The target is aminopeptidase N from Moritella, represented here by a sequence that may be a single domain of the protein: MNWTLATQQATDNILMLEHEAVSFENFMTLAPKLVTLLGARVCDKNWGADRHAWMLEYKDINLLFEFEDYTCSAWLAVTREEDQGILAEIATKLA

The binding site spans several strands and their adjoining loops, mixing hydrophobic side chains with polar and charged ones. Two helices of a 63-residue minibinder lie against it.

Starting binder: SRRRRWRRLFLWARSNVAPNLPPDELGRLLRRAAESGMTVEEVEAALPDFPAFARRFLPEDEQ

The predicted pose of the binder on its target:
């Protein structure tokens, strides 16, 4: 099972992802597979009771890789508006 | 499953109801609605009137 694009996307600053097996408990194990697939680097890892937030660097751009447990949803987000184009590039790699 | 149905509703709501709400905030609203006793079907029926839905489940200091 692999990380894929979610079937619906809403805004250019967020790229929704899917993984059939992902959970709060296994995010630490499954997230590196996406990082490796992209060739990104993990800069920081944070988590709370029901969330994960990893800071990544991809092509010198900071990305947040986040997970929310209630809906088992994950996404990539840019921190700056001018970086939105990188998500479209990532979407083509995952398509 | 119940989580798959909530994930599908979440994705639909992002695309059709509240595209500019941060995903973590939408997840929190859905969790609060579920914890109040609403079913996924009841939330799906309520979401099209998003301002009313959000007023029920956002703390006043987050609006």
């Amino acid at each position: 099972m692999n990380w894929t694009l979610a079937t619906q996307q809403a805004t250019d600053n967020i790229l929704m992802l899917e993984h059939e097996a992902v959970s709060f408990e296994n995010f630490m194990t499954l997230a590196p597979k996406l990082v490796t697939l992209l060739g990104a680097r993990v800069c920081d890892k944070n988590w709370g009771a029901d969330r994960h937030a990893w800071m990544l660097e991809y092509k010198d751009i900071n990305l947040l890789f986040e997970f929310e447990d209630y809906t088992c949803s994950a996404w990539l987000a840019v921190t700056r508006e001018e970086d939105q184009g990188i998500l479209a590039e990532i979407a083509t790699k995952l398509a | 499953s119940r989580r798959r149905r909530w994930r599908r509703l979440f994705l639909w709501a992002r695309s059709n109801v509240a595209p500019n709400l941060p995903p973590d905030e939408l997840g929190r609203l859905l969790r609060r609605a579920a914890e109040s006793g609403m079913t996924v079907e009841e939330v799906e029926a309520a979401l099209p009137d998003f301002p009313a839905f959000a007023r029920r489940f956002l703390p006043e200091d987050e609006q």

The binder's first helix meets target residues including A6, M16, T71 and C72, while its second lies by the target's I14, D50, Y70 and W75. All structures and outcomes here are computed, with a prediction rather than an experiment deciding each gain or loss. Each mutant is built on and compared with the best design so far, called the reference.

## Mutant 1: P23->R

Binder P23, in the second helix, rests against the target's I14 and W75. Replacing it with arginine gives a predicted loss. The mutant cannot be placed reliably on the target, possibly because a long, charged side chain suits this hydrophobic patch less well than a compact ring.

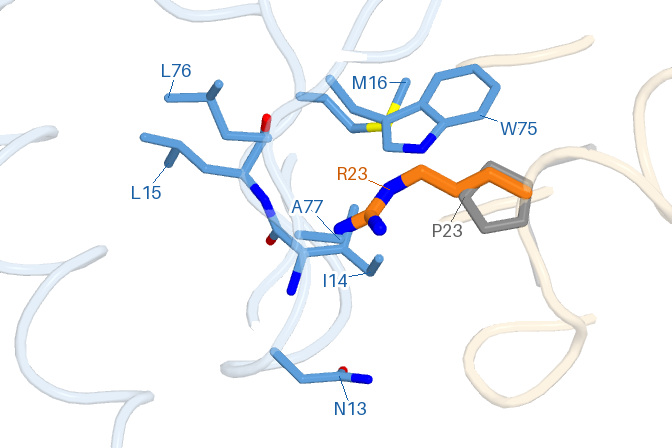
P23->R overlaid on the reference pose near target I14 and W75, with the old side chain gray, the new one orange and target residues blue. In every panel, a dashed line is a polar contact in that particular model; a bond that most other predictions lack is treated as absent in the text.

## Mutant 2: L30->E

L30, further along the same binder helix, only grazes target Y70 and T71. Glutamate here brings a predicted loss, and no dependable binding geometry emerges. The leucine may support the binder's own fold, or the added charge may be unwelcome beside the site's acidic residues.

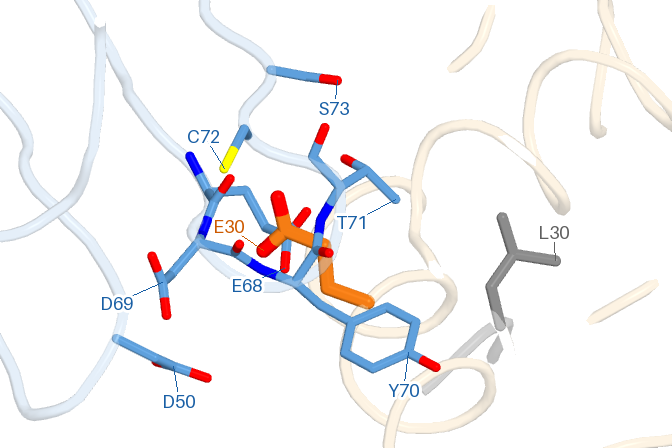
L30->E overlaid on the reference pose, near target E68, D69, Y70 and T71.

## Mutant 3: L11->Y

Tyrosine replaces L11, which reaches from the binder's first helix to target A6 and M16. The result is a predicted loss. With the complex now uncertain, one can only suggest that a rigid ring with a polar tip fits this nonpolar spot poorly.

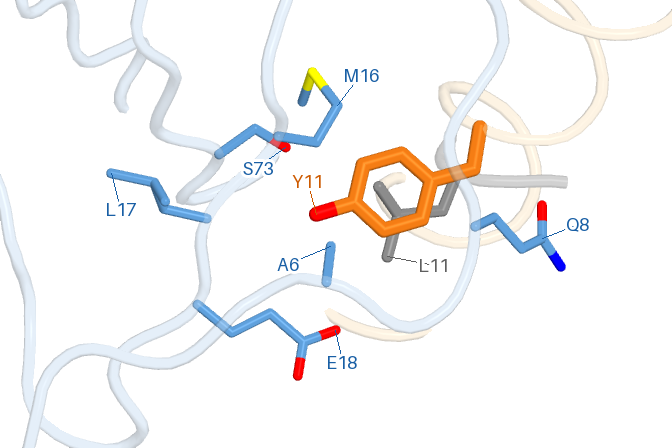
L11->Y with target A6, Q8, M16 and E18.

## Mutant 4: G27->I

G27, in the binder's second helix, has no side chain and scarcely reaches target E68 and Y70. Changing it to isoleucine produces a large predicted gain, and this mutant becomes the reference.

I27 packs against target E68, Y70 and W75, probably filling a vacant space and burying aromatic surface. Elsewhere, binder R14 picks up target I14, while binder F10, S15 and A34 lose their respective contacts with target T71, Q8 and Y70. The new packing appears to outweigh those costs.

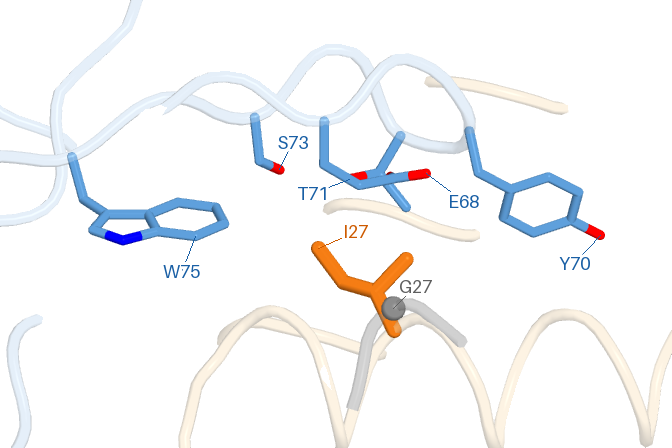
G27->I with target E68, Y70 and W75.

## Mutant 5: R3->K

Near the start of the binder's first helix, R3 lies against target T71 and C72. Lysine keeps the positive charge and yields a predicted gain, so it joins I27 in the reference.

K3 retains both contacts and adds a salt bridge to target D69 and a hydrogen bond to that residue's backbone. Binder R2 also settles against target Y70. The shorter lysine seems to position its charge better for D69 than arginine does.

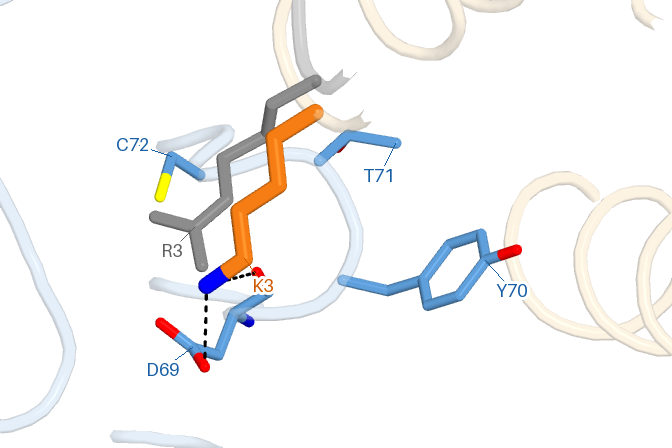
R3->K with target D69, Y70, T71 and C72.

## Mutant 6: L11->F

Binder L11, still touching target A6 and M16, becomes phenylalanine. A predicted loss follows. The ring keeps both partners and reaches target Q8, but binder K3 and R14 lose their packing with target T71 and I14, respectively, and binder S15 loses a hydrogen bond to the backbone of target Q9.

Binder R31 gains a salt bridge to target E68, while binder D24 comes near the like charge of target E66. The bulkier residue may shift the whole binder, costing more than it adds.

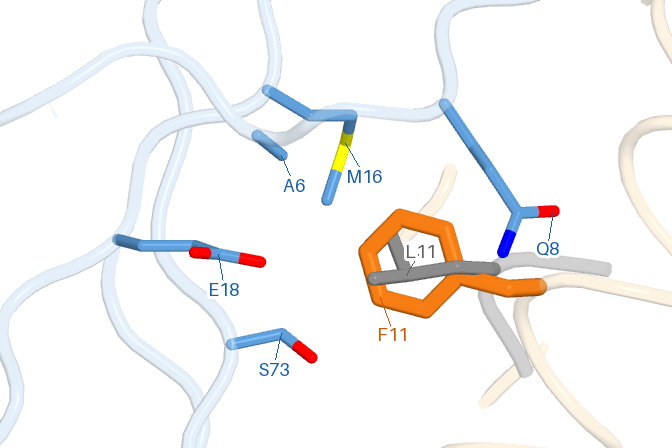
L11->F with target A6, Q8 and M16.

## Mutant 7: P22->E/D24->H

Binder P22 sits in a loop with no lasting target contact, while D24, in the second helix, touches target W75 and R51 and forms a salt bridge with the latter. Together the two mutations give a predicted gain, and both are carried forward.

E22 also lacks a steady partner, but H24 hydrogen-bonds to target E66 and E68 and packs against both and W75. Binder R14 loses target I14. A ring that donates hydrogen bonds plausibly suits this acidic corner better than a carboxylate, although the contributions of the two mutations cannot be separated.

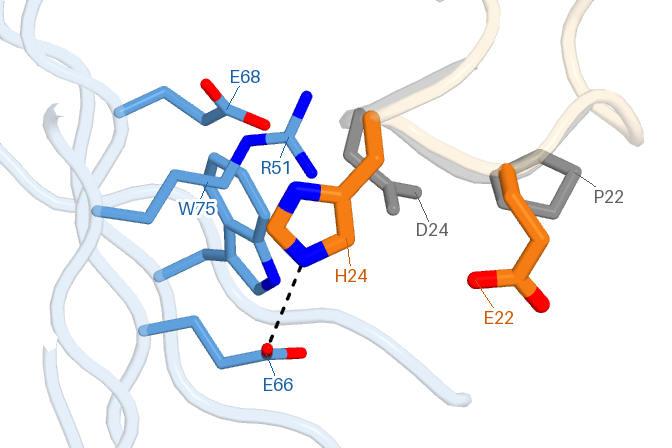
P22->E/D24->H with target R51, E66, E68 and W75.

## Mutant 8: K3->I/R31->M

In the new reference, binder K3 holds its salt bridge to target D69, and R31, in the second helix, leans on target Y70. Making both hydrophobic causes a large predicted loss, with no convincing docked arrangement. Removal of the salt bridge is a likely contributor, though the methionine may share responsibility.

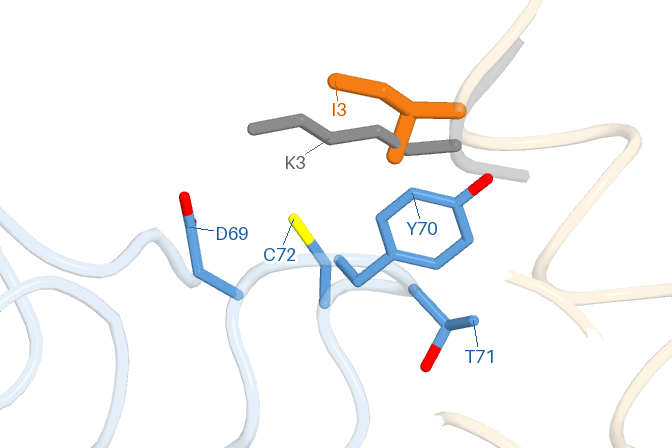
K3->I with target D69, Y70, T71 and C72.

## Mutant 9: K3->Y

Here binder K3, the partner of target D69, changes alone to tyrosine. The predicted loss is large. Y3 lies against target Y70 and C72 but cannot form the salt bridge, which suggests that aromatic packing is a poor substitute for a well-placed charge at this position.

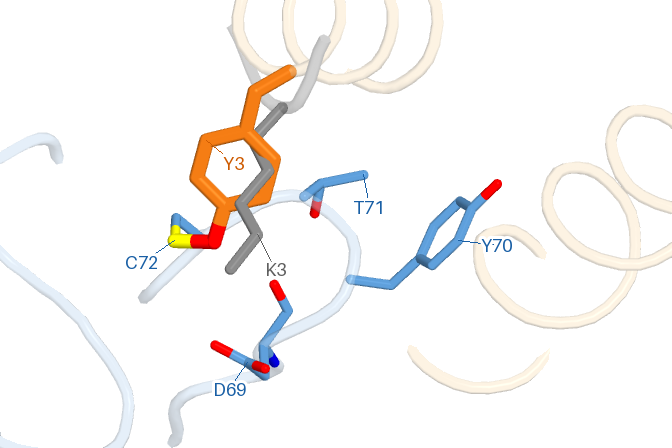
K3->Y with target D69, Y70 and C72.

## Mutant 10: P23->F/I27->F

Binder P23 covers target I14 and W75, and binder I27 meets target E68, Y70 and W75. Phenylalanine at both positions leads to a large predicted loss and leaves the binder's placement unresolved. Two rings a helical turn apart may crowd the surface around W75, but neither can be blamed individually.

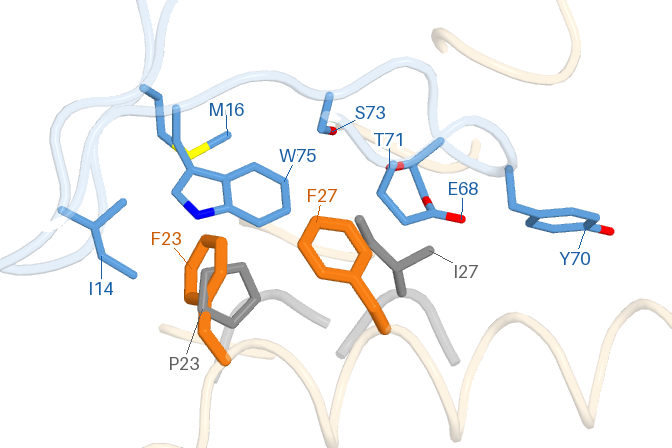
P23->F/I27->F with target I14, E68, Y70 and W75.

## Mutant 11: F10->Y

F10, in the binder's first helix, sits against target M16 and S73, and tyrosine adds a hydroxyl to its ring. The outcome is a large predicted loss, without a trustworthy model of the complex. The hydroxyl may lack room, or may be buried without a hydrogen-bonding partner.

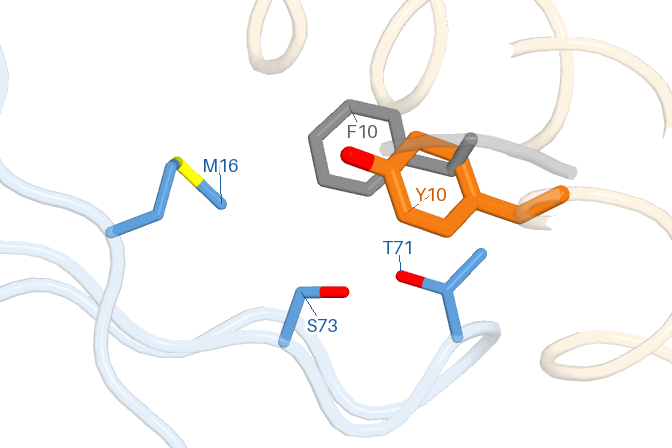
F10->Y with target M16, T71 and S73.

## Mutant 12: K3->L

Leucine takes the place of binder K3, which pairs with target D69. This gives a large predicted loss, and the binder finds no well-defined position. As with tyrosine, the likely problem is that a neutral side chain cannot replace the ion pair.

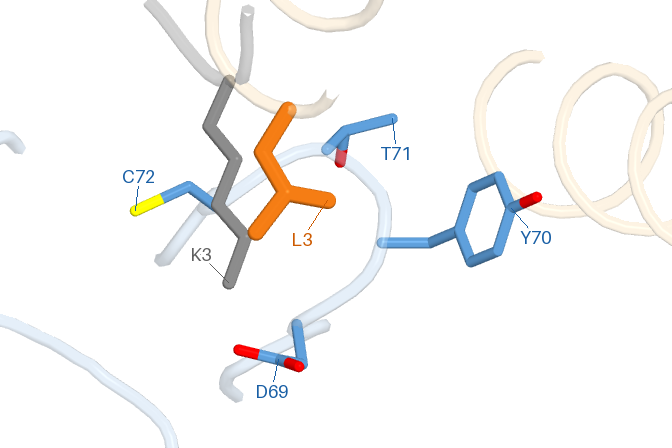
K3->L with target D69, Y70, T71 and C72.

## Mutant 13: I27->R/A34->M

Both mutations fall in the binder's second helix, where I27 nestles among target E68, Y70 and W75 and A34 just brushes Y70. The pair incurs a large predicted loss, and the binding mode becomes uncertain. Arginine could in principle pair with E68, but may be too long and polar for the space isoleucine fills. The effect of methionine alone is unknown.

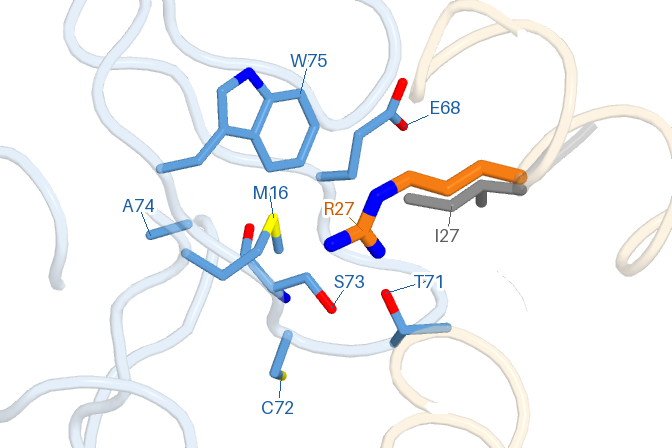
I27->R overlaid on the reference pose, near target E68, S73 and W75.

## Mutant 14: R2->Y

R2, at the beginning of the binder's first helix, rests on target Y70. Substituting tyrosine results in a large predicted loss. Y2 forms a hydrogen bond to Y70 in place of the packing. Losing a positive charge near an acidic site may matter, but the contacts alone do not explain so large an effect.

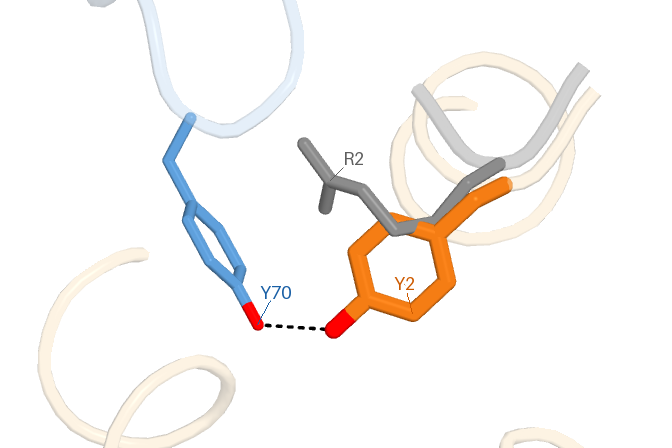
R2->Y with target Y70.

## Mutant 15: K3->R/H24->S

Binder K3, paired with target D69, reverts to arginine, while binder H24, which engages target E66, E68 and W75, becomes serine. The combination shows a predicted loss.

R3 touches target C72 and makes no salt bridge. S24 hydrogen-bonds to target R51 and E68 and packs against E68, but misses E66 and W75. The earlier comparison of arginine with lysine suggests that the reversion contributes, and losing the histidine ring may add to the cost.

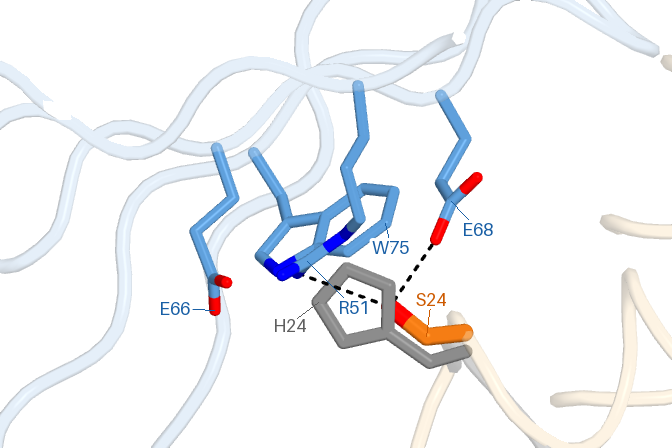
H24->S with target R51, E66, E68 and W75.

## Mutant 16: W12->V/I27->K

W12, in the binder's first helix, makes only glancing contact with target Q8, whereas binder I27 packs against target E68, Y70 and W75. A large predicted loss accompanies the double mutation, and no reliable complex is obtained. Lysine probably brings charge where nonpolar packing is preferred, though removing the tryptophan could also disturb the binder itself.

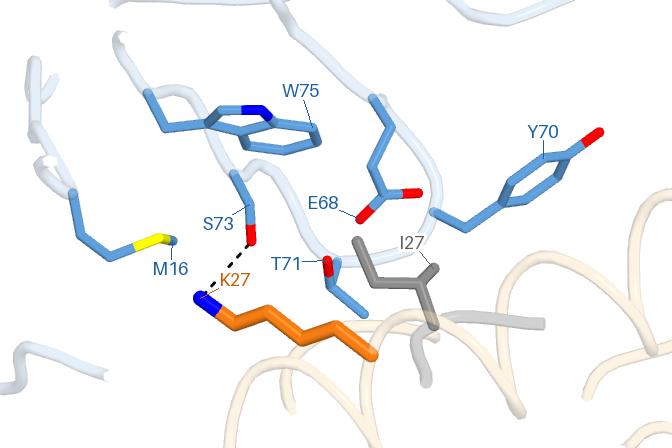
I27->K with target E68, Y70 and W75.

## Mutant 17: I27->S

Binder I27 now changes alone, presenting serine to target E68, Y70 and W75. The mutant shows a large predicted loss. S27 keeps only E68, and binder H24 loses its hydrogen bond and packing with that glutamate. Binder R7 also loses its hydrogen bond to the backbone of target T71.

Binder W6 and A34 return to target Y70, and binder F10 to target T71, as in the starting design. The resemblance to glycine supports the inference that position 27 needs enough hydrophobic bulk to reach both aromatic rings.

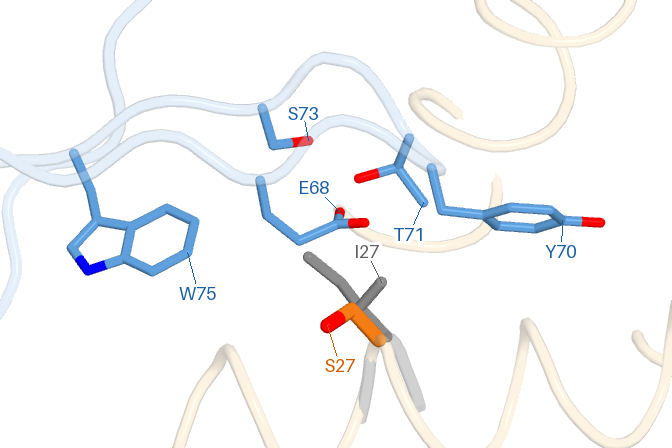
I27->S with target E68, Y70, T71 and W75.

## Mutant 18: R31->F

Binder R31 lies along target Y70. Exchanging it for phenylalanine gives a predicted loss. F31 touches the same tyrosine, so the contacts offer no clear explanation. A positive side chain may simply be better suited to a region near target D50.

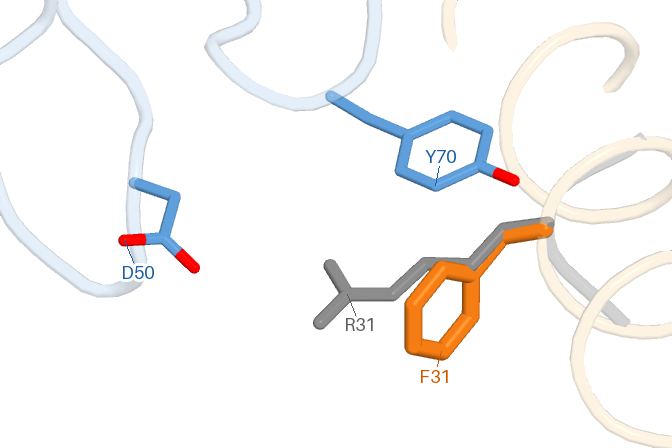
R31->F with target D50 and Y70.

## Mutant 19: L11->E

Glutamate replaces binder L11 opposite target A6 and M16. The change brings a large predicted loss, with no settled position for the binder. Stripping water from a carboxylate against nonpolar groups is probably costly. Taken with the two aromatic substitutions, this suggests that both size and hydrophobicity matter here.

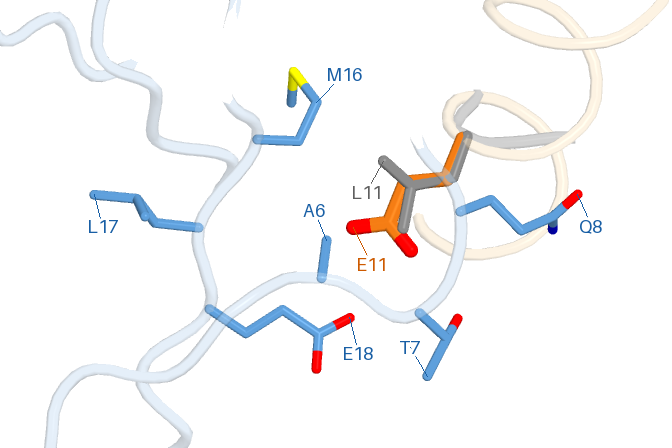
L11->E overlaid on the reference pose, near target A6, M16 and E18.

## What the target asks of a binder

The best design is mutant 7, which carries R3->K/P22->E/D24->H/G27->I and shows a large predicted gain over the start.

Final binder: SRKRRWRRLFLWARSNVAPNLEPHELIRLLRRAAESGMTVEEVEAALPDFPAFARRFLPEDEQ

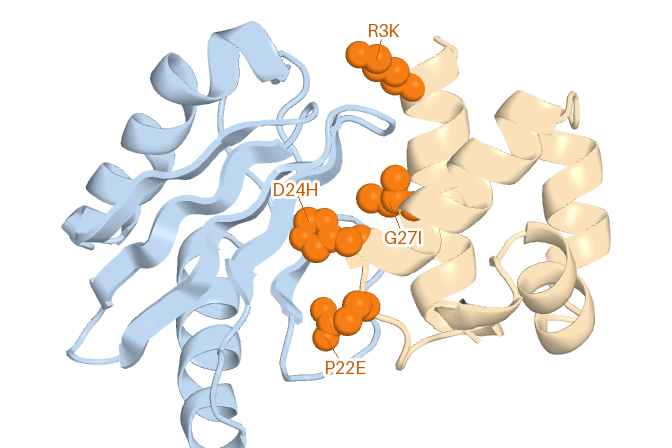
The final complex, with the target pale blue, the binder pale orange and side chains that differ from the start as orange spheres.

The predictions favor a closely fitted hydrophobic center. At binder position 27, isoleucine spans target E68, Y70 and W75, whereas glycine and serine appear too small. Phenylalanine, arginine and lysine there also fare poorly, although each appears only alongside another mutation. Compact P23 suits target I14 and W75, while target M16 is best served by aliphatic L11 and the hydroxyl-free ring of F10.

Around that center, the predictions favor partners for the target's acids: lysine at binder position 3 for D69, and histidine at 24, introduced together with E22, for E66 and E68. Binder R2 and R31 both meet target Y70 and are preferred to the aromatic replacements tried. Binder R7 and S15 hydrogen-bond to the target backbone at T71 and Q9, and binder R14 covers target A10 and M16, though no mutant tests these three.

For predicted binding, the changes to avoid are adding charge or extra bulk to the fitted hydrophobic positions, shrinking I27, and trading the flanking positive residues for neutral ones.